# A nanobody interface with a nucleotidyltransferase

The target was a nucleotidyltransferase from the Bacteroidota/Chlorobiota group.

Target sequence: MSYQLEVLEILKDVKPILLSKYPIKKIAVFGSVSRKEDEENSDIDILVEFDHSVGMEFIHLCYELENLLKRKVDLVSRNGIKEKYFKEIESELIYV

Starting nanobody, numbered sequentially along the chain: EVQLVESGGGLVQPGGSLRLSCAASGRTSGISVAGWFRQAPGQEREFVALISWSNGSTDYSDSAKGRFTISRDNAKNTVYLQMNSLKPEDTGVYFCAALSRGGVARIYWGQGTQVTVSS

Computed backbone of the complex, before any changes:
Amino acid sequence: MSYQLEVLEILKDVKPILLSKYPIKKIAVFGSVSRKEDEENSDIDILVEFDHSVGMEFIHLCYELENLLKRKVDLVSRNGIKEKYFKEIESELIYV
Amino acid sequence: EVQLVESGGGLVQPGGSLRLSCAASGRTSGISVAGWFRQAPGQEREFVALISWSNGSTDYSDSAKGRFTISRDNAKNTVYLQMNSLKPEDTGVYFCAALSRGGVARIYWGQGTQVTVSS
Repeated sequence: MSYQLEVLEILKDVKPILLSKYPIKKIAVFGSVSRKEDEENSDIDILVEFDHSVGMEFIHLCYELENLLKRKVDLVSRNGIKEKYFKEIESELIYV
Repeated sequence: EVQLVESGGGLVQPGGSLRLSCAASGRTSGISVAGWFRQAPGQEREFVALISWSNGSTDYSDSAKGRFTISRDNAKNTVYLQMNSLKPEDTGVYFCAALSRGGVARIYWGQGTQVTVSS
């Protein structure tokens, strides 16, 4: 099974738990894992959209994702990114 | 980009105290949350404490409550962790973390400072 499918499977399994803890609307993988260009120790790029702005929950979510995935997570909030950046990654987003 | 530099670690006997500092530099105007995590040898990184930059509200792990106090000095762009009643299980590398919103919201990490609690 590819590493991408492993990441997606873990996220799919834990998504209901995460939704109970955090105001998550959408969650997706992008970057090298999404493109199947990841190396052994590559960070996992994850985009999250929240129902409303969050503060400490952002750090707690990132920490929880890293524990679940056993890898460093580069967490990006859809709510806080510029349209130019979103357009650059939009085509590679894989929503869970 | 934000750079975080921790200091104040060291060797201390059980029951002792240490005060950790984390100085932020670079594009610090967007910092909204800062705090501390720790990692013991052979273990995963563990949440210790967070503080809100705007209103000063705090969050502590169960292991930190009652013994550790997080605080900040916005003028110096610095966050502190006062650690009292230290135990051997508090031994580890303490990492500063900050959420910055000065562009894409991102979490920045320092390189860590060693805390060793042993008799």

All structures and binding outcomes described here were predicted by computer, and none was measured in a laboratory.

## CDR2 and the base of CDR3

The starting design served as the first reference. The first variant carried S57R in the binder's CDR2, where the serine only grazed target M56. With this mutation included, the binder was predicted to track the reference closely. R57 also just grazed M56, so its added length and charge apparently found no partner. The reference was unchanged.

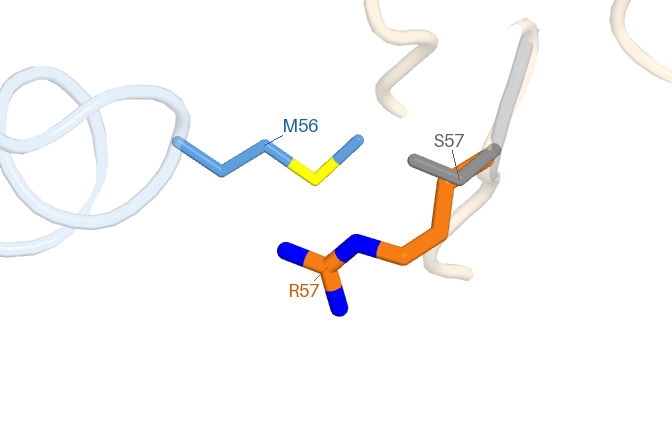
S57R beside target M56, with the old side chain in gray, the new one in orange and target residues in blue. Here and below, any dashes link polar atoms that lie close in one sampled model; the text follows the consensus of the predictions, so the two can differ.

The next variant combined S52D, A105P and I107V. Binder S52 had brushed target M56, while in CDR3, A105 had rested on target F58 and I107 on F58, I59 and C62. Under these mutations, the predicted interface became much stronger, and the variant became the reference.

D52 remained peripheral, and V107 kept the isoleucine's hydrophobic partners. P105 packed against target S77, G80 and I81 and formed a backbone-to-backbone hydrogen bond with S77. Elsewhere, binder E44 and R45 engaged target N67 and binder L99 reached target G55, while hydrogen bonds to target Y63 and H60 disappeared. Proline restricts the backbone and may have held CDR3 in a shape suited to this surface, although no mutation could be credited individually.

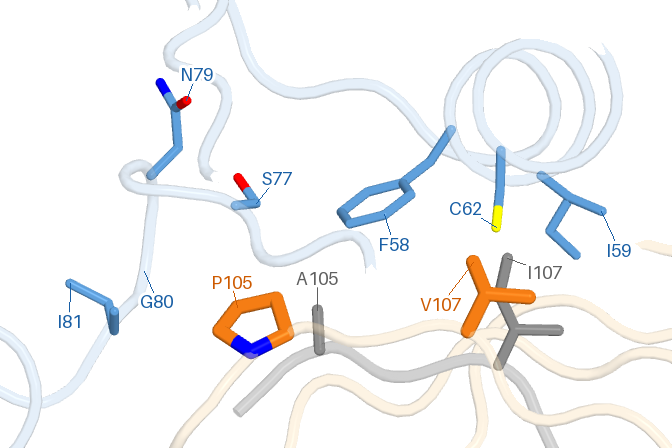
A105P and I107V among target F58, I59, C62, S77, G80 and I81.

S54G removed a CDR2 side chain that had no persistent contact with the target. The variant was predicted to perform like the reference and was not kept. G54 made no lasting contact either, suggesting that neither the hydroxyl nor the added flexibility mattered much here.

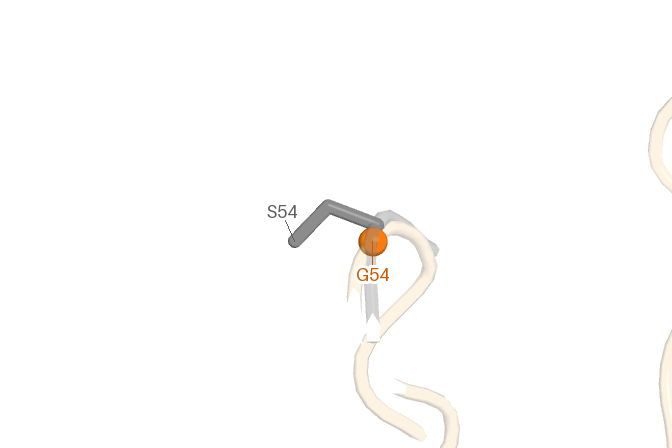
S54G, with no target residue close enough to be drawn.

N55D placed a negative charge at the neighboring binder position, where the asparagine also stood clear of the target. The prediction marked this as probably a neutral change. D55 stayed out of contact, presumably facing solvent, and the reference retained N55.

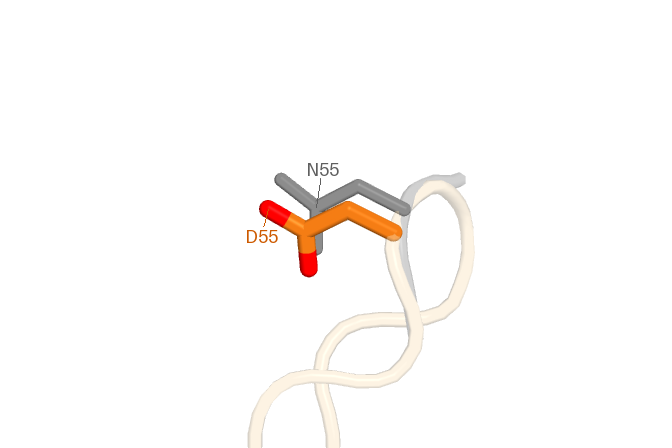
N55D, with no target residue within drawing distance.

## CDR3 along the target's strands and loops

L50T, P105A and R106M were introduced together. Binder L50 had packed against target M56, I59 and H60, P105 had lain against S77, G80 and I81, and R106 had formed a salt bridge with D74. The variant showed greatly reduced predicted binding and was discarded. It could not be placed reliably on the target, so its contacts were unknown. Shrinking a hydrophobic side chain, freeing the backbone and removing a charge could each have contributed.

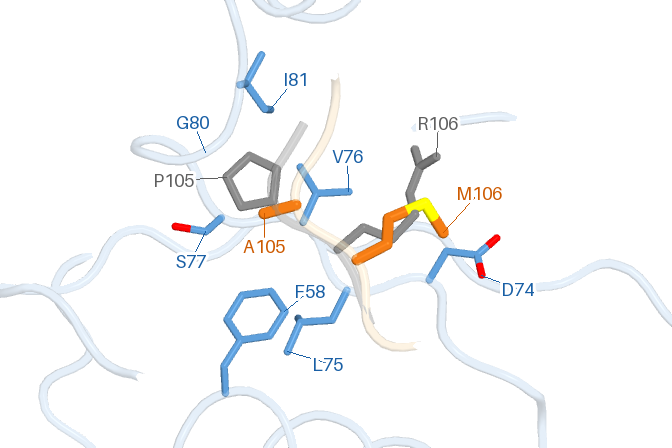
P105A and R106M near target F58, D74, V76, S77, G80 and I81.

R101F replaced a CDR3 arginine that donated a hydrogen bond to the backbone of target V54. With phenylalanine there, the binder was expected to underperform the reference. F101 only skimmed target V54 and N79. Binder D59 regained a hydrogen bond to target H60, but the links from binder R45 to target N67 and binder W109 to target Y63 were lost. An aromatic ring cannot replace arginine as a donor to an exposed backbone, which probably explained part of the decline. R101 stayed.

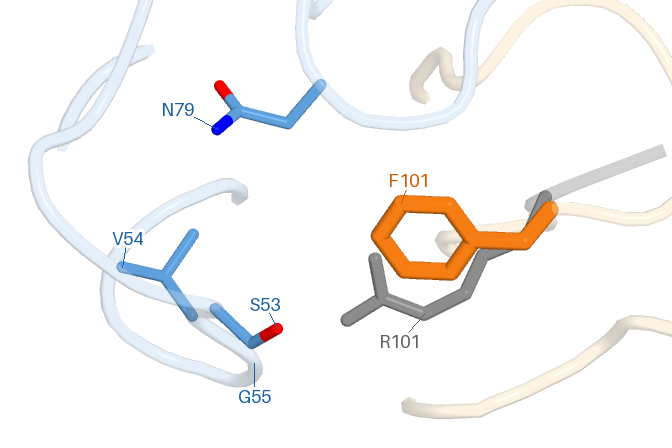
R101F beside target S53, V54, G55 and N79.

Another variant joined R101K, V104G and P105E. In the reference, R101 bonded to the target's V54 backbone, V104 packed against V76 and Y85, and P105 met S77, G80 and I81. Under these mutations, the modelled interface became weaker, and they were dropped.

K101 made only glancing contact with target S53 and V54, and G104 with G80. E105 touched target F58 and hydrogen-bonded to S77, but lacked the proline's backbone pairing. Binder G103 also lost its backbone bond to target K82, although the bond from binder D59 to target H60 returned. The loop had plausibly lost both hydrophobic grip and stiffness.

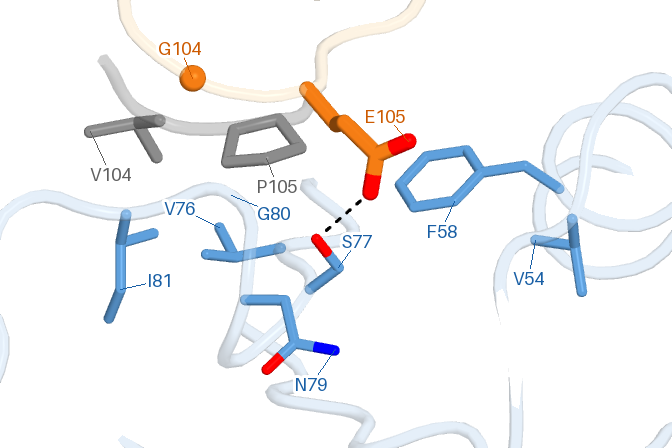
P105E and V104G near target F58, V76, S77, G80 and I81.

A98T, G103D and P105K came next. Binder A98 had lightly touched target I59, while G103 and P105 had paired with the backbones of target K82 and S77, respectively. This binder was predicted to underperform the reference and was set aside.

T98 still barely reached I59. D103 kept its backbone bond and added packing and a salt bridge with K82. K105 rested on target F58 and S77 and bonded to the V54 backbone, which binder R101 no longer did. The new salt bridge apparently could not offset the other changes, perhaps chiefly the loss of proline.

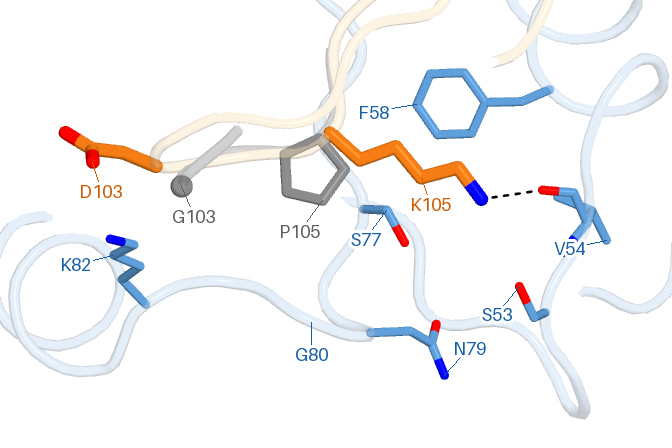
P105K and G103D near target V54, F58, S77, G80 and K82.

G102D altered a CDR3 glycine that had no stable contact with the target. The prediction indicated a better binder, and this variant became the reference. D102 made no stable contact either, so direct interactions did not explain the gain. Replacing glycine may have reduced the loop's flexibility, or the charge may have acted at a distance.

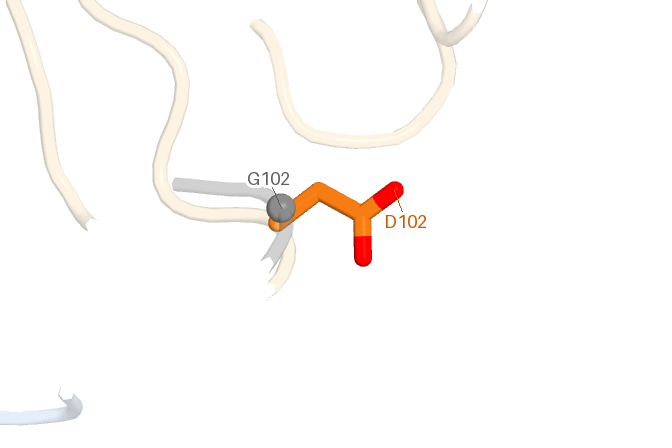
G102D, with no target residue near enough to appear.

## The CDR loops around target M56 and I59

I51P changed a CDR2 isoleucine that only brushed target M56. The variant showed sharply reduced binding in the prediction and was rejected. P51 lost touch with the target, and binder D52 settled against M56 while binder V33 came away from it. Position 51 usually points into a nanobody's core from a β-strand. Proline lacks a backbone NH and may have distorted that strand, shifting its neighbors.

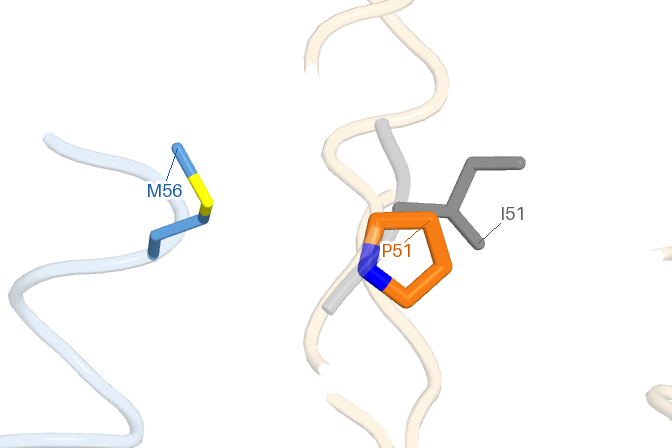
I51P near target M56.

S32A, T58A and A98V affected one position in each CDR. Binder S32 had no regular target contact, T58 grazed target M56, and A98 grazed target I59. With all three included, the binder was expected to track the reference closely, and none was adopted. A32 and A58 stood clear of the target and V98 still only grazed I59, consistent with modest changes outside the main contact area.

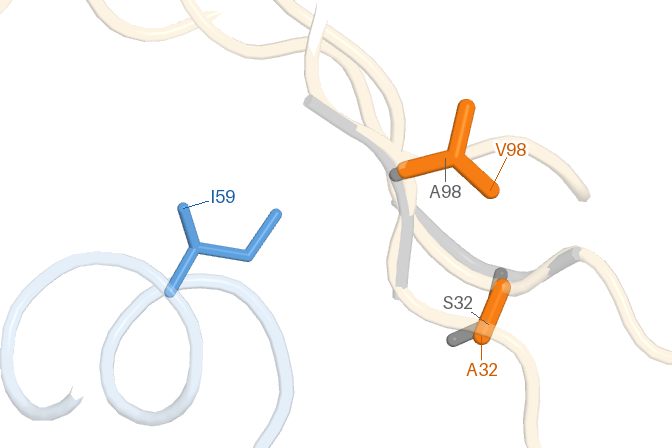
A98V and S32A, with target I59.

R101K, V104L and V107P all fell in CDR3. R101 had hydrogen-bonded to target S53 and the V54 backbone, V104 had packed against V76 and Y85, and V107 against F58, I59 and C62. Under these mutations, the predicted interface became far weaker, and the reference stood. No dependable binding arrangement emerged. Proline at 107 might have disrupted the loop's base, but its effect could not be separated from the other two.

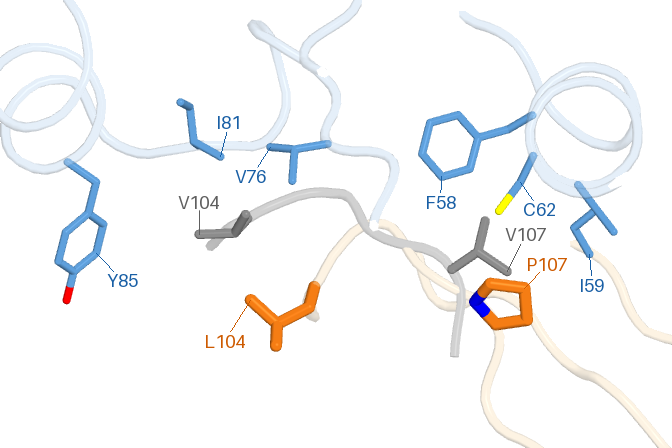
V107P and V104L near target F58, I59, C62, V76, I81 and Y85.

A further variant combined D52I, S57R and V107E. Binder D52 and S57 lay at the fringe of target M56, whereas V107 sat against target F58, I59 and C62. The binder was predicted to fall far short of the reference and was discarded, with no trustworthy placement from which to read contacts. S57R had been neutral in the starting design, which directed suspicion to the other two. Burying glutamate against a hydrophobic patch would be costly, though D52I could also have contributed.

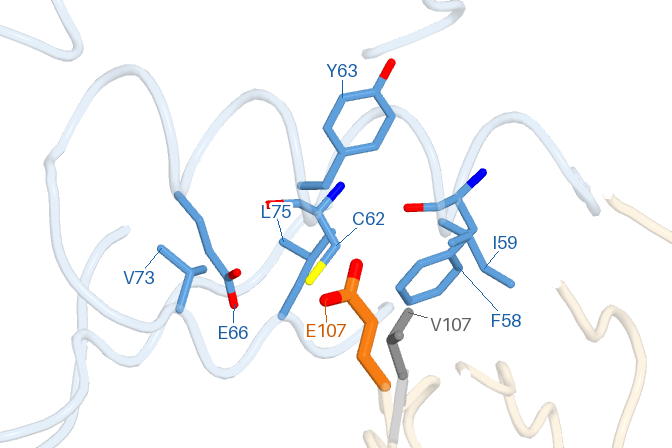
V107E laid onto the reference's pose, near target F58, I59, C62, Y63 and E66.

S57K, R101D and V104L were then combined. Binder S57 had skimmed target M56, R101 had bonded to S53 and V54, and V104 had rested on V76 and Y85. The prediction pointed to a much worse binder, and the mutations were not kept.

K57 remained marginal, and D101 only brushed target G80. L104 added target I81 to its packing, yet binder P105 lost its backbone bond to target S77 and binder R106 its hydrogen bond to target Y85. Aspartate could not replace arginine as a donor, and the larger leucine may have displaced the loop.

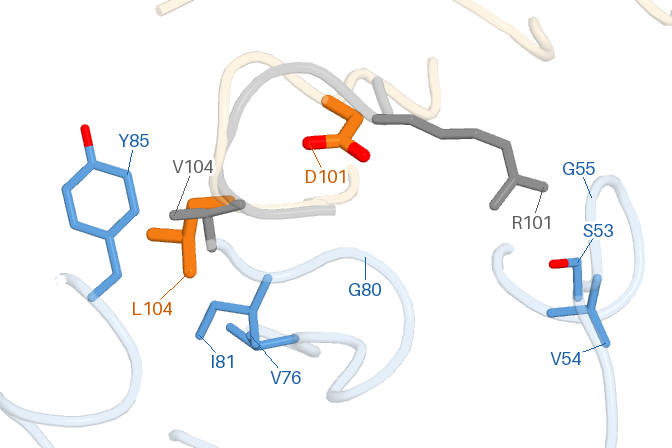
V104L and R101D near target S53, V54, V76, G80, I81 and Y85.

A98V was also tested alone, replacing the alanine that lightly touched target I59. The variant showed essentially unchanged predicted binding, so A98 was retained. V98 gained no real packing. Binder R101 lost its hydrogen bond to target S53, suggesting that this particular bond was dispensable.

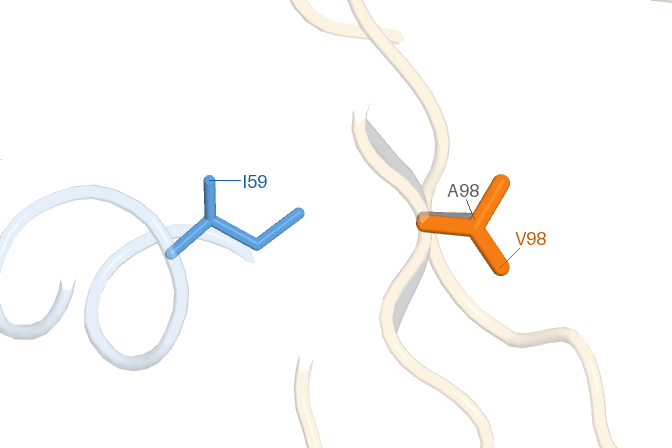
A98V beside target I59.

## Contacts near target H60 and D74

D59Y replaced a CDR2 aspartate in slight contact with target M56 and H60. With tyrosine included, the binder was predicted to underperform the reference by a wide margin, and D59 stayed. Y59 packed against M56, but binder F47 lost its packing with target Y63. The bulky ring may have nudged the target's helix away from the framework, trading an established contact for a peripheral one.

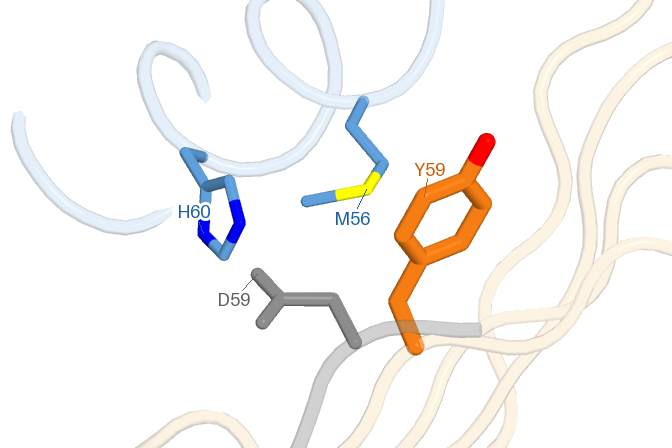
D59Y near target M56 and H60.

R106S shortened the CDR3 arginine that packed against target D74, formed a salt bridge with it and hydrogen-bonded to target Y85. Under this mutation, the computed interface became much weaker, and the arginine was kept. S106 had no lasting target contact. Hydrogen bonds from binder R101, G103 and P105 to target S53, K82 and S77, respectively, also vanished. The long, charged side chain therefore seemed to anchor much of the loop.

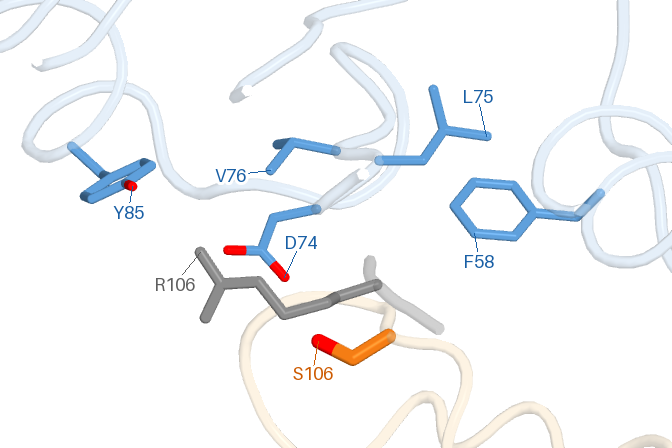
R106S near target F58, D74, L75, V76 and Y85.

L50F enlarged the CDR2 leucine that nestled against target M56, I59 and H60. The binder was predicted to perform far below the reference and was rejected. F50 touched the same residues, and binder W109 gained packing on target I59, but hydrogen bonds from binder R45 to target N67 and binder R101 to target S53 were lost. The rigid ring probably fitted this space poorly and shifted the binder.

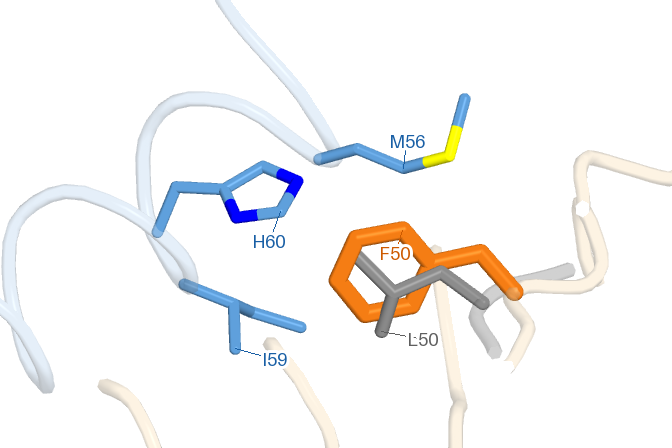
L50F against target M56, I59 and H60.

## What the target wants from a binder

The best design carried S52D, G102D, A105P and I107V. It was predicted to bind far better than the starting nanobody, with moderate confidence in the modelled interface.

Final sequence: EVQLVESGGGLVQPGGSLRLSCAASGRTSGISVAGWFRQAPGQEREFVALIDWSNGSTDYSDSAKGRFTISRDNAKNTVYLQMNSLKPEDTGVYFCAALSRDGVPRVYWGQGTQVTVSS

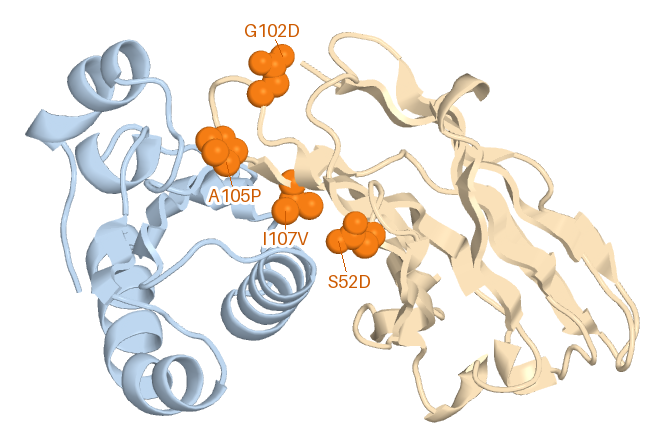
The final complex, with the target in pale blue, the binder in pale orange and side chains that differ from the start as orange spheres.

The predictions favored hydrophobic coverage of the target helix bearing M56, F58, I59, H60, C62 and Y63. Binder V33, L50, L99 and V107 supplied aliphatic side chains, and framework F37, F47 and W109 supplied aromatic ones. At the edge, binder E44 and R45 formed salt bridges with target K70 and E66, though these framework positions were never varied.

In CDR3, the predictions favored arginine at 106 for target D74 and Y85, arginine at 101 for the target's V54 backbone, and aspartate over glycine at 102. They also supported valine at 104 against target V76 and Y85, and proline at 105 against target S77, G80 and I81, although both positions were changed only in combinations.

Binder positions 32, 54, 55, 57, 58 and 98 accepted some substitutions without predicted benefit. The changes to avoid, according to the predictions, were aromatic bulk at 50, 59 or 101, proline at 51, loss of the arginine at 106 and, less certainly, charge or proline at 107. Added contacts tended not to help when they came at the expense of the existing helix packing or CDR3 hydrogen bonds.